Designing a nanobody against a YraN family protein

The target is a YraN family protein from Oceanospirillum, or possibly one domain of it. The site spans a helix, a strand and nearby loops, including the end of the chain.

Target: MTSPTQKAGYKAEDEAESYLISHGLTALERNVHFKTGELDLIMQDRDTLVFVEVRYRKNKRFGSPAETVTRSKQEKLIRSALLYCQKNNITSPWRIDVVAINDNPNSVAREISWIPSAVTA

Starting nanobody: QVQLQESGGGLVQPGGSLRLSCAASGSISNFLLMGWYRQAPGKQREQVATILKNGRTVYADSVKGRFTISRDNAKNTVYLQMNSLKPEDTAVYYCNALNEVRSGLYFMSWGQGTQVTVSS

The predicted pose of the binder on its target:
């Protein structure tokens, strides 16, 4: 049985993937697990491999925006992306994007923010 | 693109030592990591040792205590000191380096490899 939190994350991942596909990316894999962490979405943007961190915030007004990723999480994402590239013999450039999905109390539609190359070293 | 050139491979008897060098064509001070992989005939390429920008090191279990990775930023060179060599260490050894080639865009560079052969 999927927990309520896990189900909300699943829905957010579906929305993020659909959003990115509508912007020209191709879906490759989801939820790839390593000891260093999990890679939510793995996509292709032309010749660049794209790892996507999907963030969900139910109430944007309280706390950090969903698009904010801690330094510790950024480091884990880079390490996990590197492991993926090693395992799959990736020879292309790659990046890590953030897709943030926020519920907006002033809107019936969920707000999606796409931050390409969001994780820097 | 950064070019990586390995050297120091060769034929050595079991129990012997070799020191591999990986010279980069440019500054290595900003690389996120550099490291060594190896590939024996008929096997997949496997991690041997990695050194991160912050100096942390990661080793494969099979080489811990025998191999030491180090970095000399002034010479743009990474080393692999290999002690107590075993026939199982026979492989082509590849140097690699991870660059952030533009903000948030990453690329892994590889050398052409150097042969290490451990036989009695």
């Amino acid at each position: 049985m999927t927990s309520p939190t896990q189900k909300a994350g699943y829905k957010a991942e579906d929305e993020a993937e659909s959003y990115l596909i509508s912007h020209g990316l191709t879906a490759l894999e989801r939820n790839v697990h390593f000891k260093t962490g999990e890679l939510d979405l793995i996509m292709q943007d032309r010749d660049t491999l794209v790892f996507v961190e999907v963030r969900y915030r139910k109430n944007k007004r309280f706390g950090s925006p969903a698009e904010t990723v801690t330094r510790s999480k950024q480091e884990k994402l880079i390490r996990s992306a590197l492991l993926y590239c090693q395992k799959n013999n990736i020879t292309s450039p790659w990046r890590i994007d953030v897709v943030a999905i926020n519920d907006n109390p002033n809107s019936v539609a969920r707000e999606i923010s796409w931050i390409p190359s969001a994780v820097t070293a | 693109q950064v070019q990586l050139q390995e050297s120091g491979g060769g034929l050595v008897q079991p129990g012997g030592s070799l020191r591999l060098s990986c010279a980069a064509s440019g500054s290595i001070s900003n690389f996120l990591l550099m490291g060594w992989y190896r590939q024996a005939p008929g096997k997949q390429r496997e991690q041997v040792a990695t050194i991160l920008k912050n100096g942390r090191t990661v080793y494969a279990d099979s080489v811990k205590g025998r191999f030491t990775i180090s970095r000399d930023n002034a010479k743009n060179t990474v080393y692999l000191q290999m002690n107590s060599l075993k026939p199982e260490d026979t492989a082509v050894y590849y140097c690699n380096a991870l660059n952030e080639v533009r903000s948030g865009l990453y690329f892994m560079s590889w050398g052409q490899g150097t042969q290490v052969t451990v036989s009695s």

Every structure and binding outcome here is a computed prediction, and none comes from an experiment. Numbering runs sequentially along each chain, not by an antibody scheme. Each trial swaps binder residues in the reference, the best design so far.

Problem: Assess whether L33F+Y106N damages binding. Binder Leu33 touches target Leu82, while Tyr106, in CDR3, lies against target Trp94 and hydrogen-bonds to the backbones of Trp94, Val119 and Ala121.

Solution: It does; predicted binding suffers greatly. No reliable pose emerges. Losing the ring at 106 or crowding position 33 could be responsible.

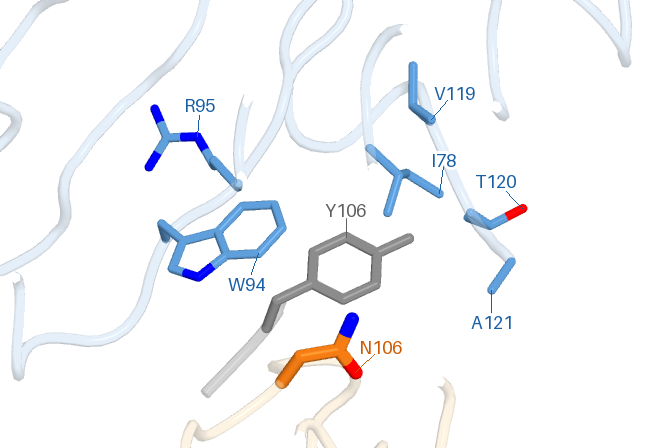
Y106N is overlaid on the earlier pose near target Trp94 and Ala121, with the old side chain gray, the new orange and the target blue. Each close-up shows one of several predicted models, with close polar atoms joined by dashes; the discussion ignores those that don't recur across predictions.

Problem: Should L98K+F107D bind worse than the reference? Binder Leu98 meets target Leu82 and Trp94, and Phe107 meets target Ser92 and Pro93.

Solution: Yes, far worse in the prediction. The binder cannot be placed with confidence, perhaps because charges are costly to bury on this largely nonpolar surface.

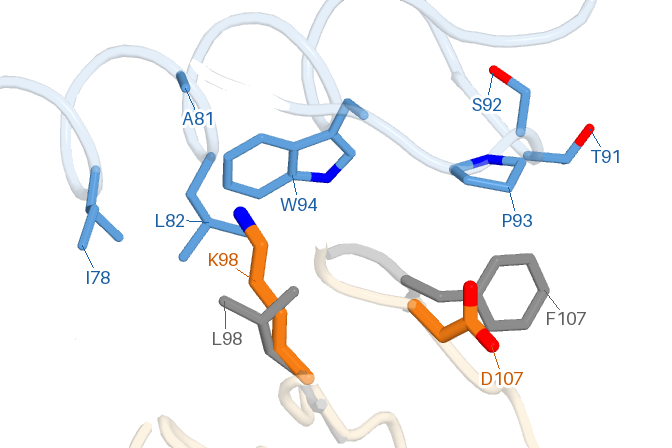
L98K+F107D is overlaid on the earlier pose near target Leu82, Pro93 and Trp94.

Problem: Does F31L+L105D render the binder less effective? Its Phe31 has no steady partner, while Leu105 rests on target Pro93 and Trp94.

Solution: Yes, it is predicted to be much less effective. The pose is uncertain. Aspartate may suit those rings poorly, though either swap could contribute.

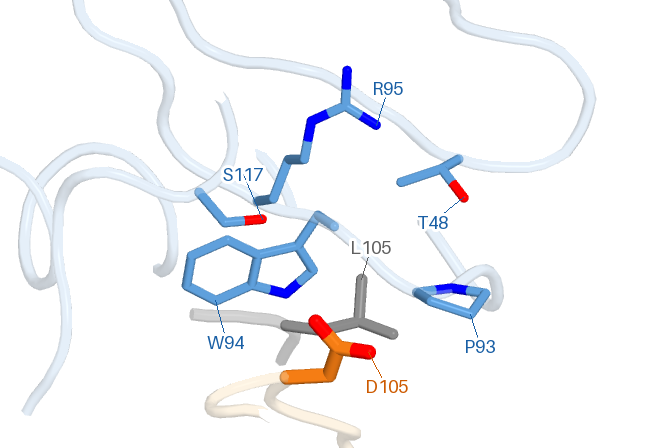
L105D is overlaid on the earlier pose near target Pro93 and Trp94.

Problem: Suppose we swap in Y106F, removing the hydroxyl from the tyrosine that meets target Trp94, Val119 and Ala121. Is that an upgrade?

Solution: Yes, a predicted upgrade, and it becomes the reference. Phe106 keeps the backbone bond with target Trp94 and nestles among Ile78, Trp94, Thr120 and Ala121. Broader packing seems to repay the lost hydrogen bonds.

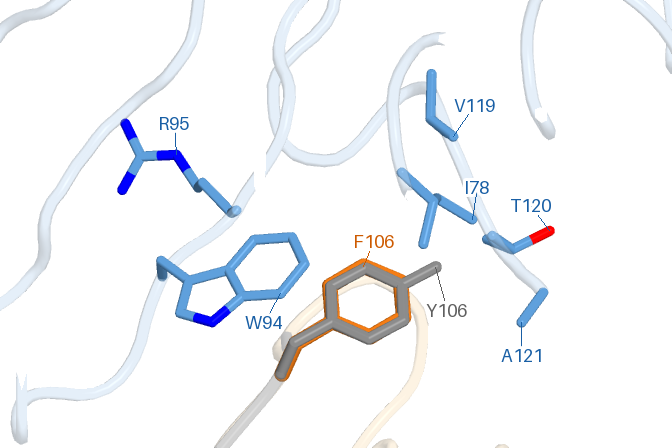
Y106F is shown with target Ile78, Trp94, Thr120 and Ala121.

Problem: Does L105S compromise recognition? Binder Leu105 now leans on target Pro93.

Solution: Yes, modelled recognition is badly compromised. Serine only grazes target Trp94 and Arg95, and binder Glu100 loses its hydrogen bond to target Ala121. These losses may outweigh gains elsewhere, including a salt bridge from binder Arg56 to target Glu75.

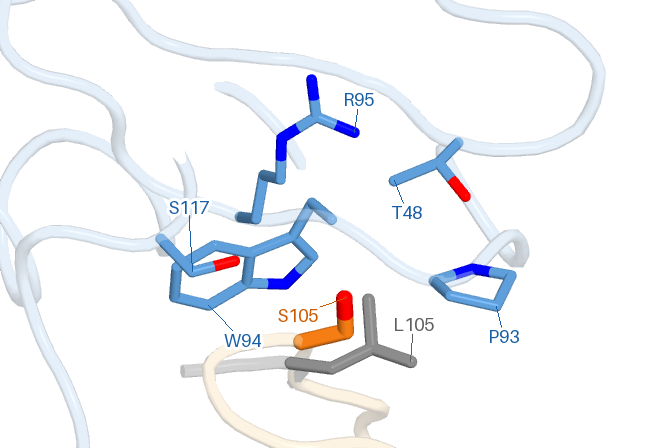
L105S is shown with target Pro93, Trp94 and Arg95.

Problem: How does L98M+G104T+F106L affect the favourability of binding? Binder Leu98 and Phe106 both contact target Trp94, and Gly104 skims the target around Arg95 and Ser117.

Solution: Computed favourability drops sharply. No dependable pose is found. Crowding at 104 and loss of the flat ring at 106 are plausible causes, but the swaps cannot be separated.

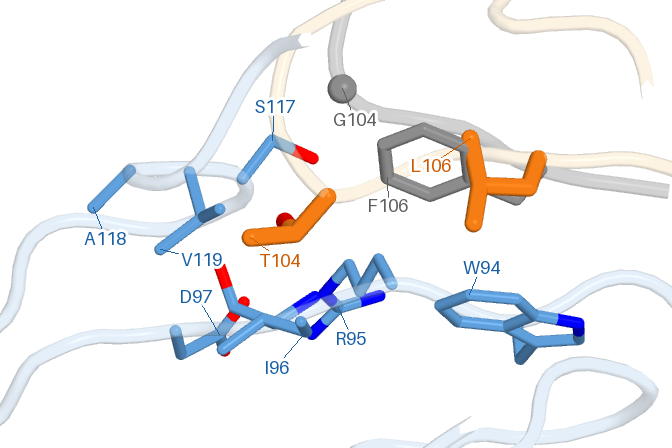
G104T+F106L is overlaid on the earlier pose near target Trp94, Ile96 and Ser117.

Problem: Assess whether L98I+G104R damages binding. Binder Leu98 touches target Leu82 and Trp94, while Gly104 lies lightly along the target strand.

Solution: It does; expected binding suffers severely. Without a trustworthy pose, we can only suspect isoleucine's different branching or arginine's bulk.

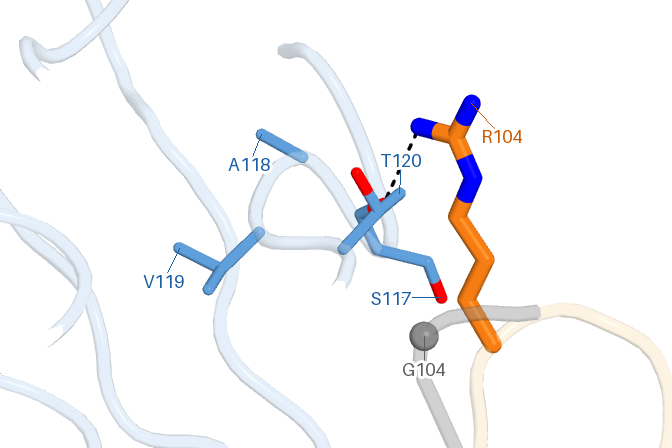
G104R is shown with target Ser117, Val119 and Thr120.

Problem: Should L98V+L105S bind worse than the reference? Binder Leu98 sits against target Leu82 and Trp94, and Leu105 against target Pro93.

Solution: No, it is predicted to bind better, and both swaps carry forward. Val98 keeps target Trp94, Ser105 makes only glancing contacts, and binder Leu32 and Leu52 reach target Ile78 and Glu75 respectively. Since L105S alone does badly, valine makes the difference here, perhaps by letting the binder settle against the helix.

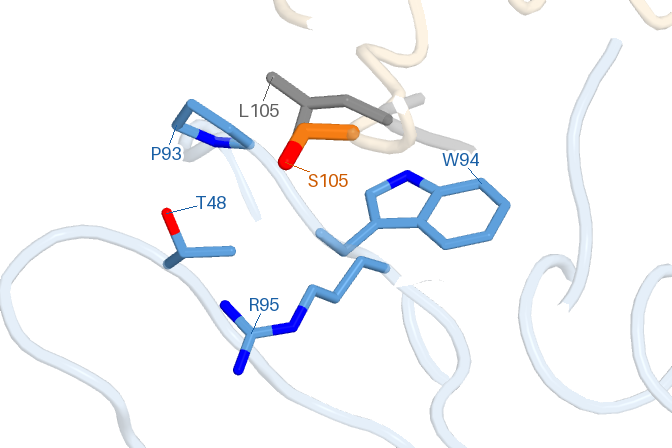
L105S is shown with target Thr48, Pro93, Trp94 and Arg95.

Problem: Does L32W+F107L+M108A render the binder less effective? Its Leu32 touches target Ile78 and Ala121, Phe107 touches target Thr91 and Ser92, and Met108 touches target Leu82.

Solution: No, it is modelled as more effective and becomes the reference. Trp32 additionally reaches target Gln74, Leu107 covers target Ser92 and Pro93, and Ala108 fits against target Leu82, Cys85 and Trp94. Smaller CDR3 side chains may permit a closer fit, but no single swap can claim the credit.

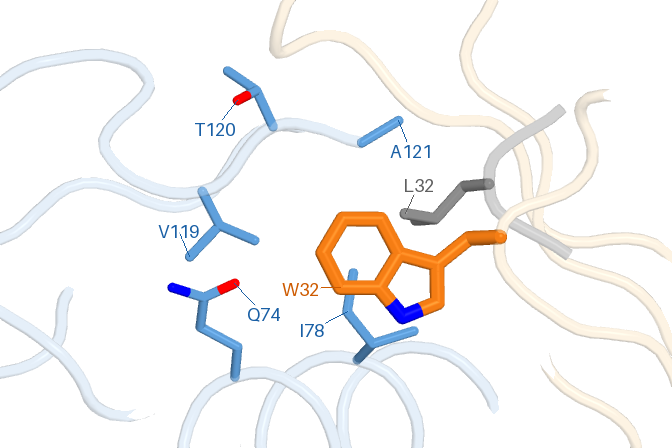
L32W is shown with target Gln74, Ile78 and Ala121.

Problem: Suppose we swap in R56W+F106Q. Binder Arg56 forms a salt bridge with target Glu75, and Phe106 contacts target Ile78, Trp94, Val119 and Thr120. Is that an upgrade?

Solution: No, a large predicted downgrade. The pose shifts, Trp56 meets target Arg71, and Gln106 retains only target Trp94. Losing the charge pair, the ring's packing or both probably matters.

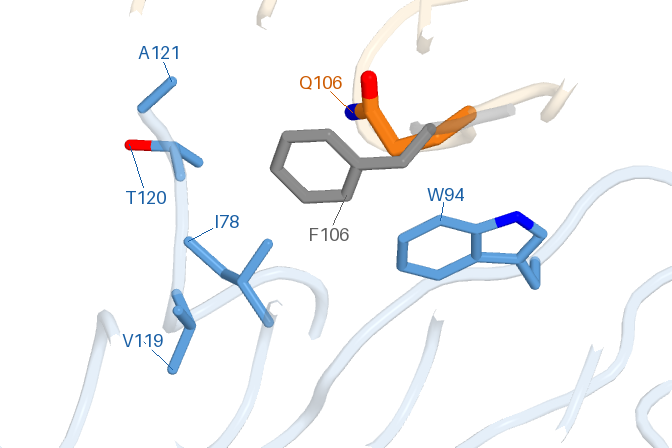
F106Q is shown with target Ile78, Trp94 and Val119.

Problem: Does G104R+S105R+L107H compromise recognition? Binder Gly104 and Ser105 brush the target strand, and Leu107 covers target Ser92 and Pro93.

Solution: Yes, predicted recognition is heavily compromised. Yet Arg104 hydrogen-bonds to target Ser117, Arg105 pairs with target Asp47, and His107 bonds to target Thr91. Binder Glu100 loses its bond to target Ala121, but the contacts do not readily explain so large a fall.

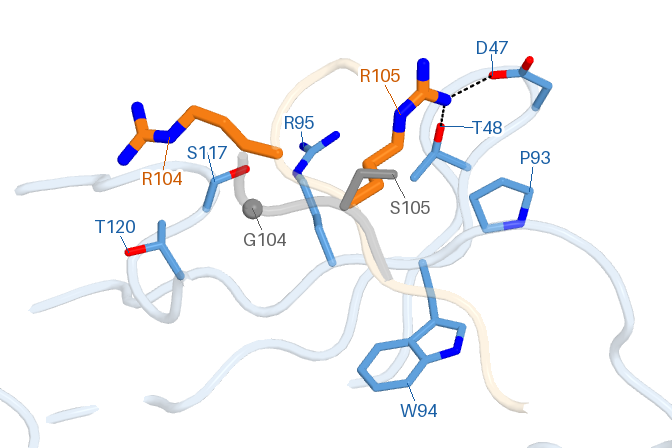
G104R+S105R is shown with target Asp47, Thr48 and Ser117.

Problem: How does R56N+F106W+A108N affect the favourability of binding? Binder Arg56 pairs with target Glu75, while Phe106 and Ala108 share target Trp94.

Solution: It falls steeply in the prediction. Asn56 has no steady partner, Trp106 loses target Ile78, and Asn108 hydrogen-bonds to target Trp94 but leaves Leu82 and Cys85. A weaker hold on the helix is a likely cause.

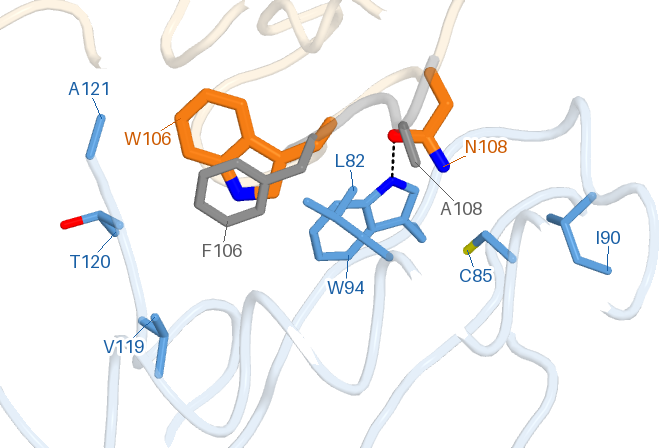
F106W+A108N is shown with target Leu82, Cys85 and Trp94.

Problem: Assess whether F106Y damages binding. It restores the hydroxyl to the ring lying among target Ile78, Trp94, Val119 and Thr120.

Solution: It doesn't; predicted binding is about stable, and the reference stays. Tyr106 keeps only target Trp94, while binder framework residues Arg45 and Gln47 pack against target Leu83 and Arg79. These may compensate, so phenylalanine's earlier advantage seems to depend on its surroundings.

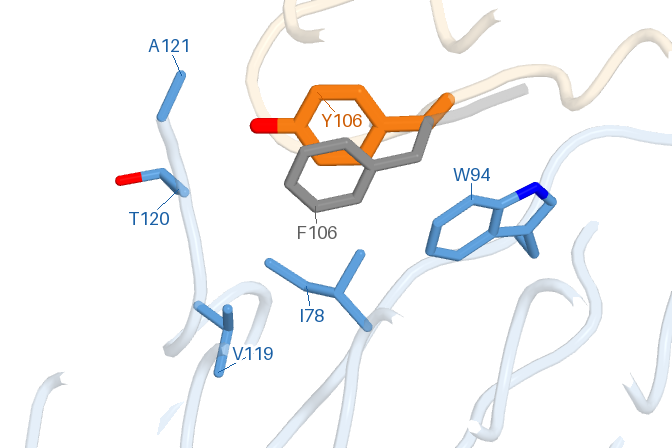
F106Y is shown with target Ile78, Trp94 and Thr120.

Problem: Should W32L+F106Y+A108F bind worse than the reference? Binder Trp32 and Phe106 share target Ile78, and Ala108 faces target Leu82, Cys85 and Trp94.

Solution: Yes, it is expected to bind far worse. The binder moves to another surface, with Leu32 on target Ser22 and both new rings on target Tyr19 and Ile112. Phenylalanine at 108 may be too bulky for the original fit, though it is not tested alone.

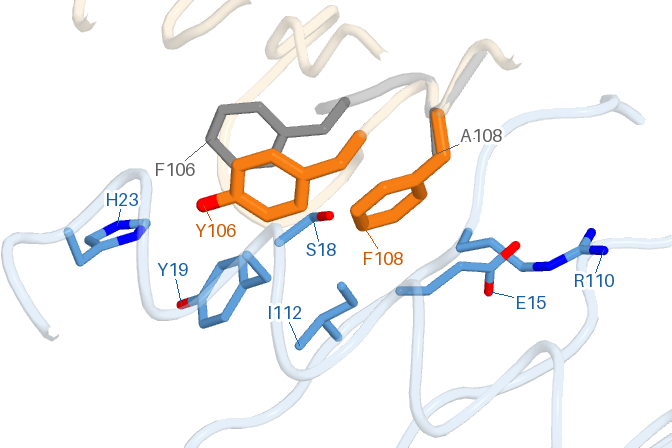
F106Y+A108F is shown near target Tyr19, Arg110 and Ile112, with the old binder overlaid on the variant's pose.

Problem: Does N30S+F106Y render the binder less effective? Its Asn30 has no lasting contact, and Phe106 lies against target Ile78 and Trp94.

Solution: No, it is computed to be about equally effective, and the reference stays. Ser30 remains unengaged, while Tyr106 bonds to the backbones of target Trp94 and Ala121. The swap at 30 appears to matter little.

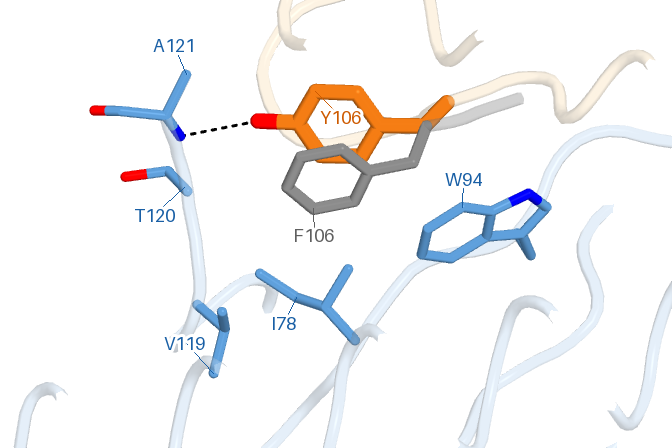
F106Y is shown with target Trp94, Val119 and Ala121.

Problem: Suppose we swap in F31L, where the phenylalanine makes no steady target contact. Is that an upgrade?

Solution: No, a predicted downgrade. Leu31 has no steady partner either, but binder Trp32 loses target Gln74, and binder Gln47 loses its hydrogen bond to target Arg79. Phe31 may help indirectly by shaping CDR1.

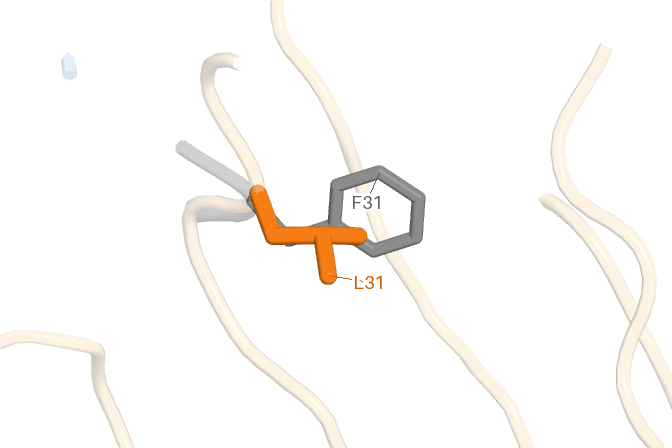
F31L is shown with no target residue close enough to draw.

Problem: Does N99Q compromise recognition? Binder Asn99 sits in CDR3 without a regular target partner.

Solution: No, modelled recognition is essentially unaffected, and the reference stays. Gln99 is likewise unengaged, and the similar amide seems tolerated despite some lost packing elsewhere.

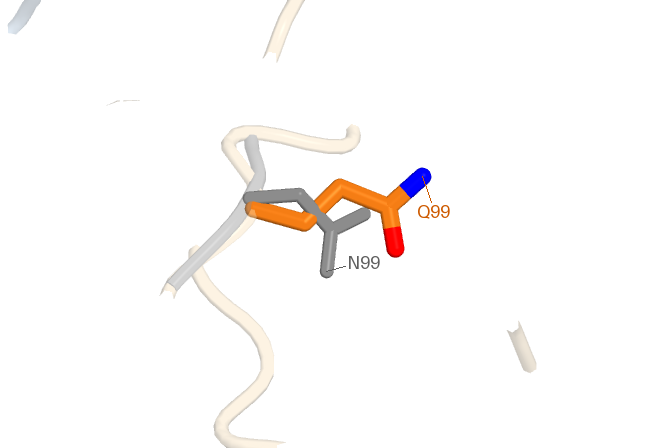
N99Q is shown with no target residue close enough to draw.

Problem: How does N54D+F106Y affect the favourability of binding? Binder Asn54, in CDR2, has no stable contact, while Phe106 spans target Ile78, Trp94, Val119 and Thr120.

Solution: Predicted favourability is about unchanged, so neither swap is kept. Asp54 finds no steady partner, and Tyr106 holds target Trp94. New framework contacts may again offset lost packing.

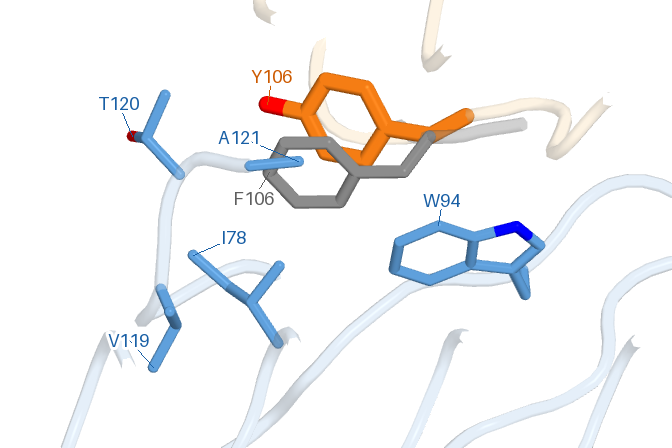
F106Y is shown with target Ile78, Trp94 and Val119.

The best design overall comes from trial 9 and carries L32W+L98V+L105S+Y106F+F107L+M108A. It is predicted to bind far better than the start, with a confidently modelled interface.

Final nanobody: QVQLQESGGGLVQPGGSLRLSCAASGSISNFWLMGWYRQAPGKQREQVATILKNGRTVYADSVKGRFTISRDNAKNTVYLQMNSLKPEDTAVYYCNAVNEVRSGSFLASWGQGTQVTVSS

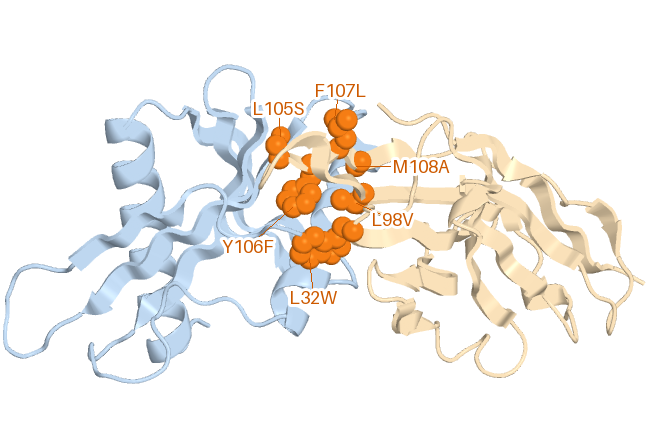
The final complex shows the target in pale blue, the binder in pale orange and the side chains changed from the start as orange spheres.

What, then, does this target want? The predictions favour nonpolar cover over target Ile78, Leu82 and Trp94. Binder position 106 pairs its backbone with target Trp94 and does best with phenylalanine, although tyrosine does about as well in the final setting. Around it, the favoured binder has compact Val98 and Ala108, Leu107 over target Pro93, and a broad Trp32 against the helix. It keeps Gly104, the apparently supporting Phe31, Glu100 bonded to target Ala121, and Arg56 opposite target Glu75. Ser105 is favoured only alongside Val98.

The predictions disfavour designs with charges at binder positions 98, 105 or 107, larger residues at 104, asparagine or phenylalanine at 108, and tryptophan or a nonaromatic residue at 106. Most of those warnings come from combined swaps, but together they suggest that new polar contacts are a poor trade for a close nonpolar fit.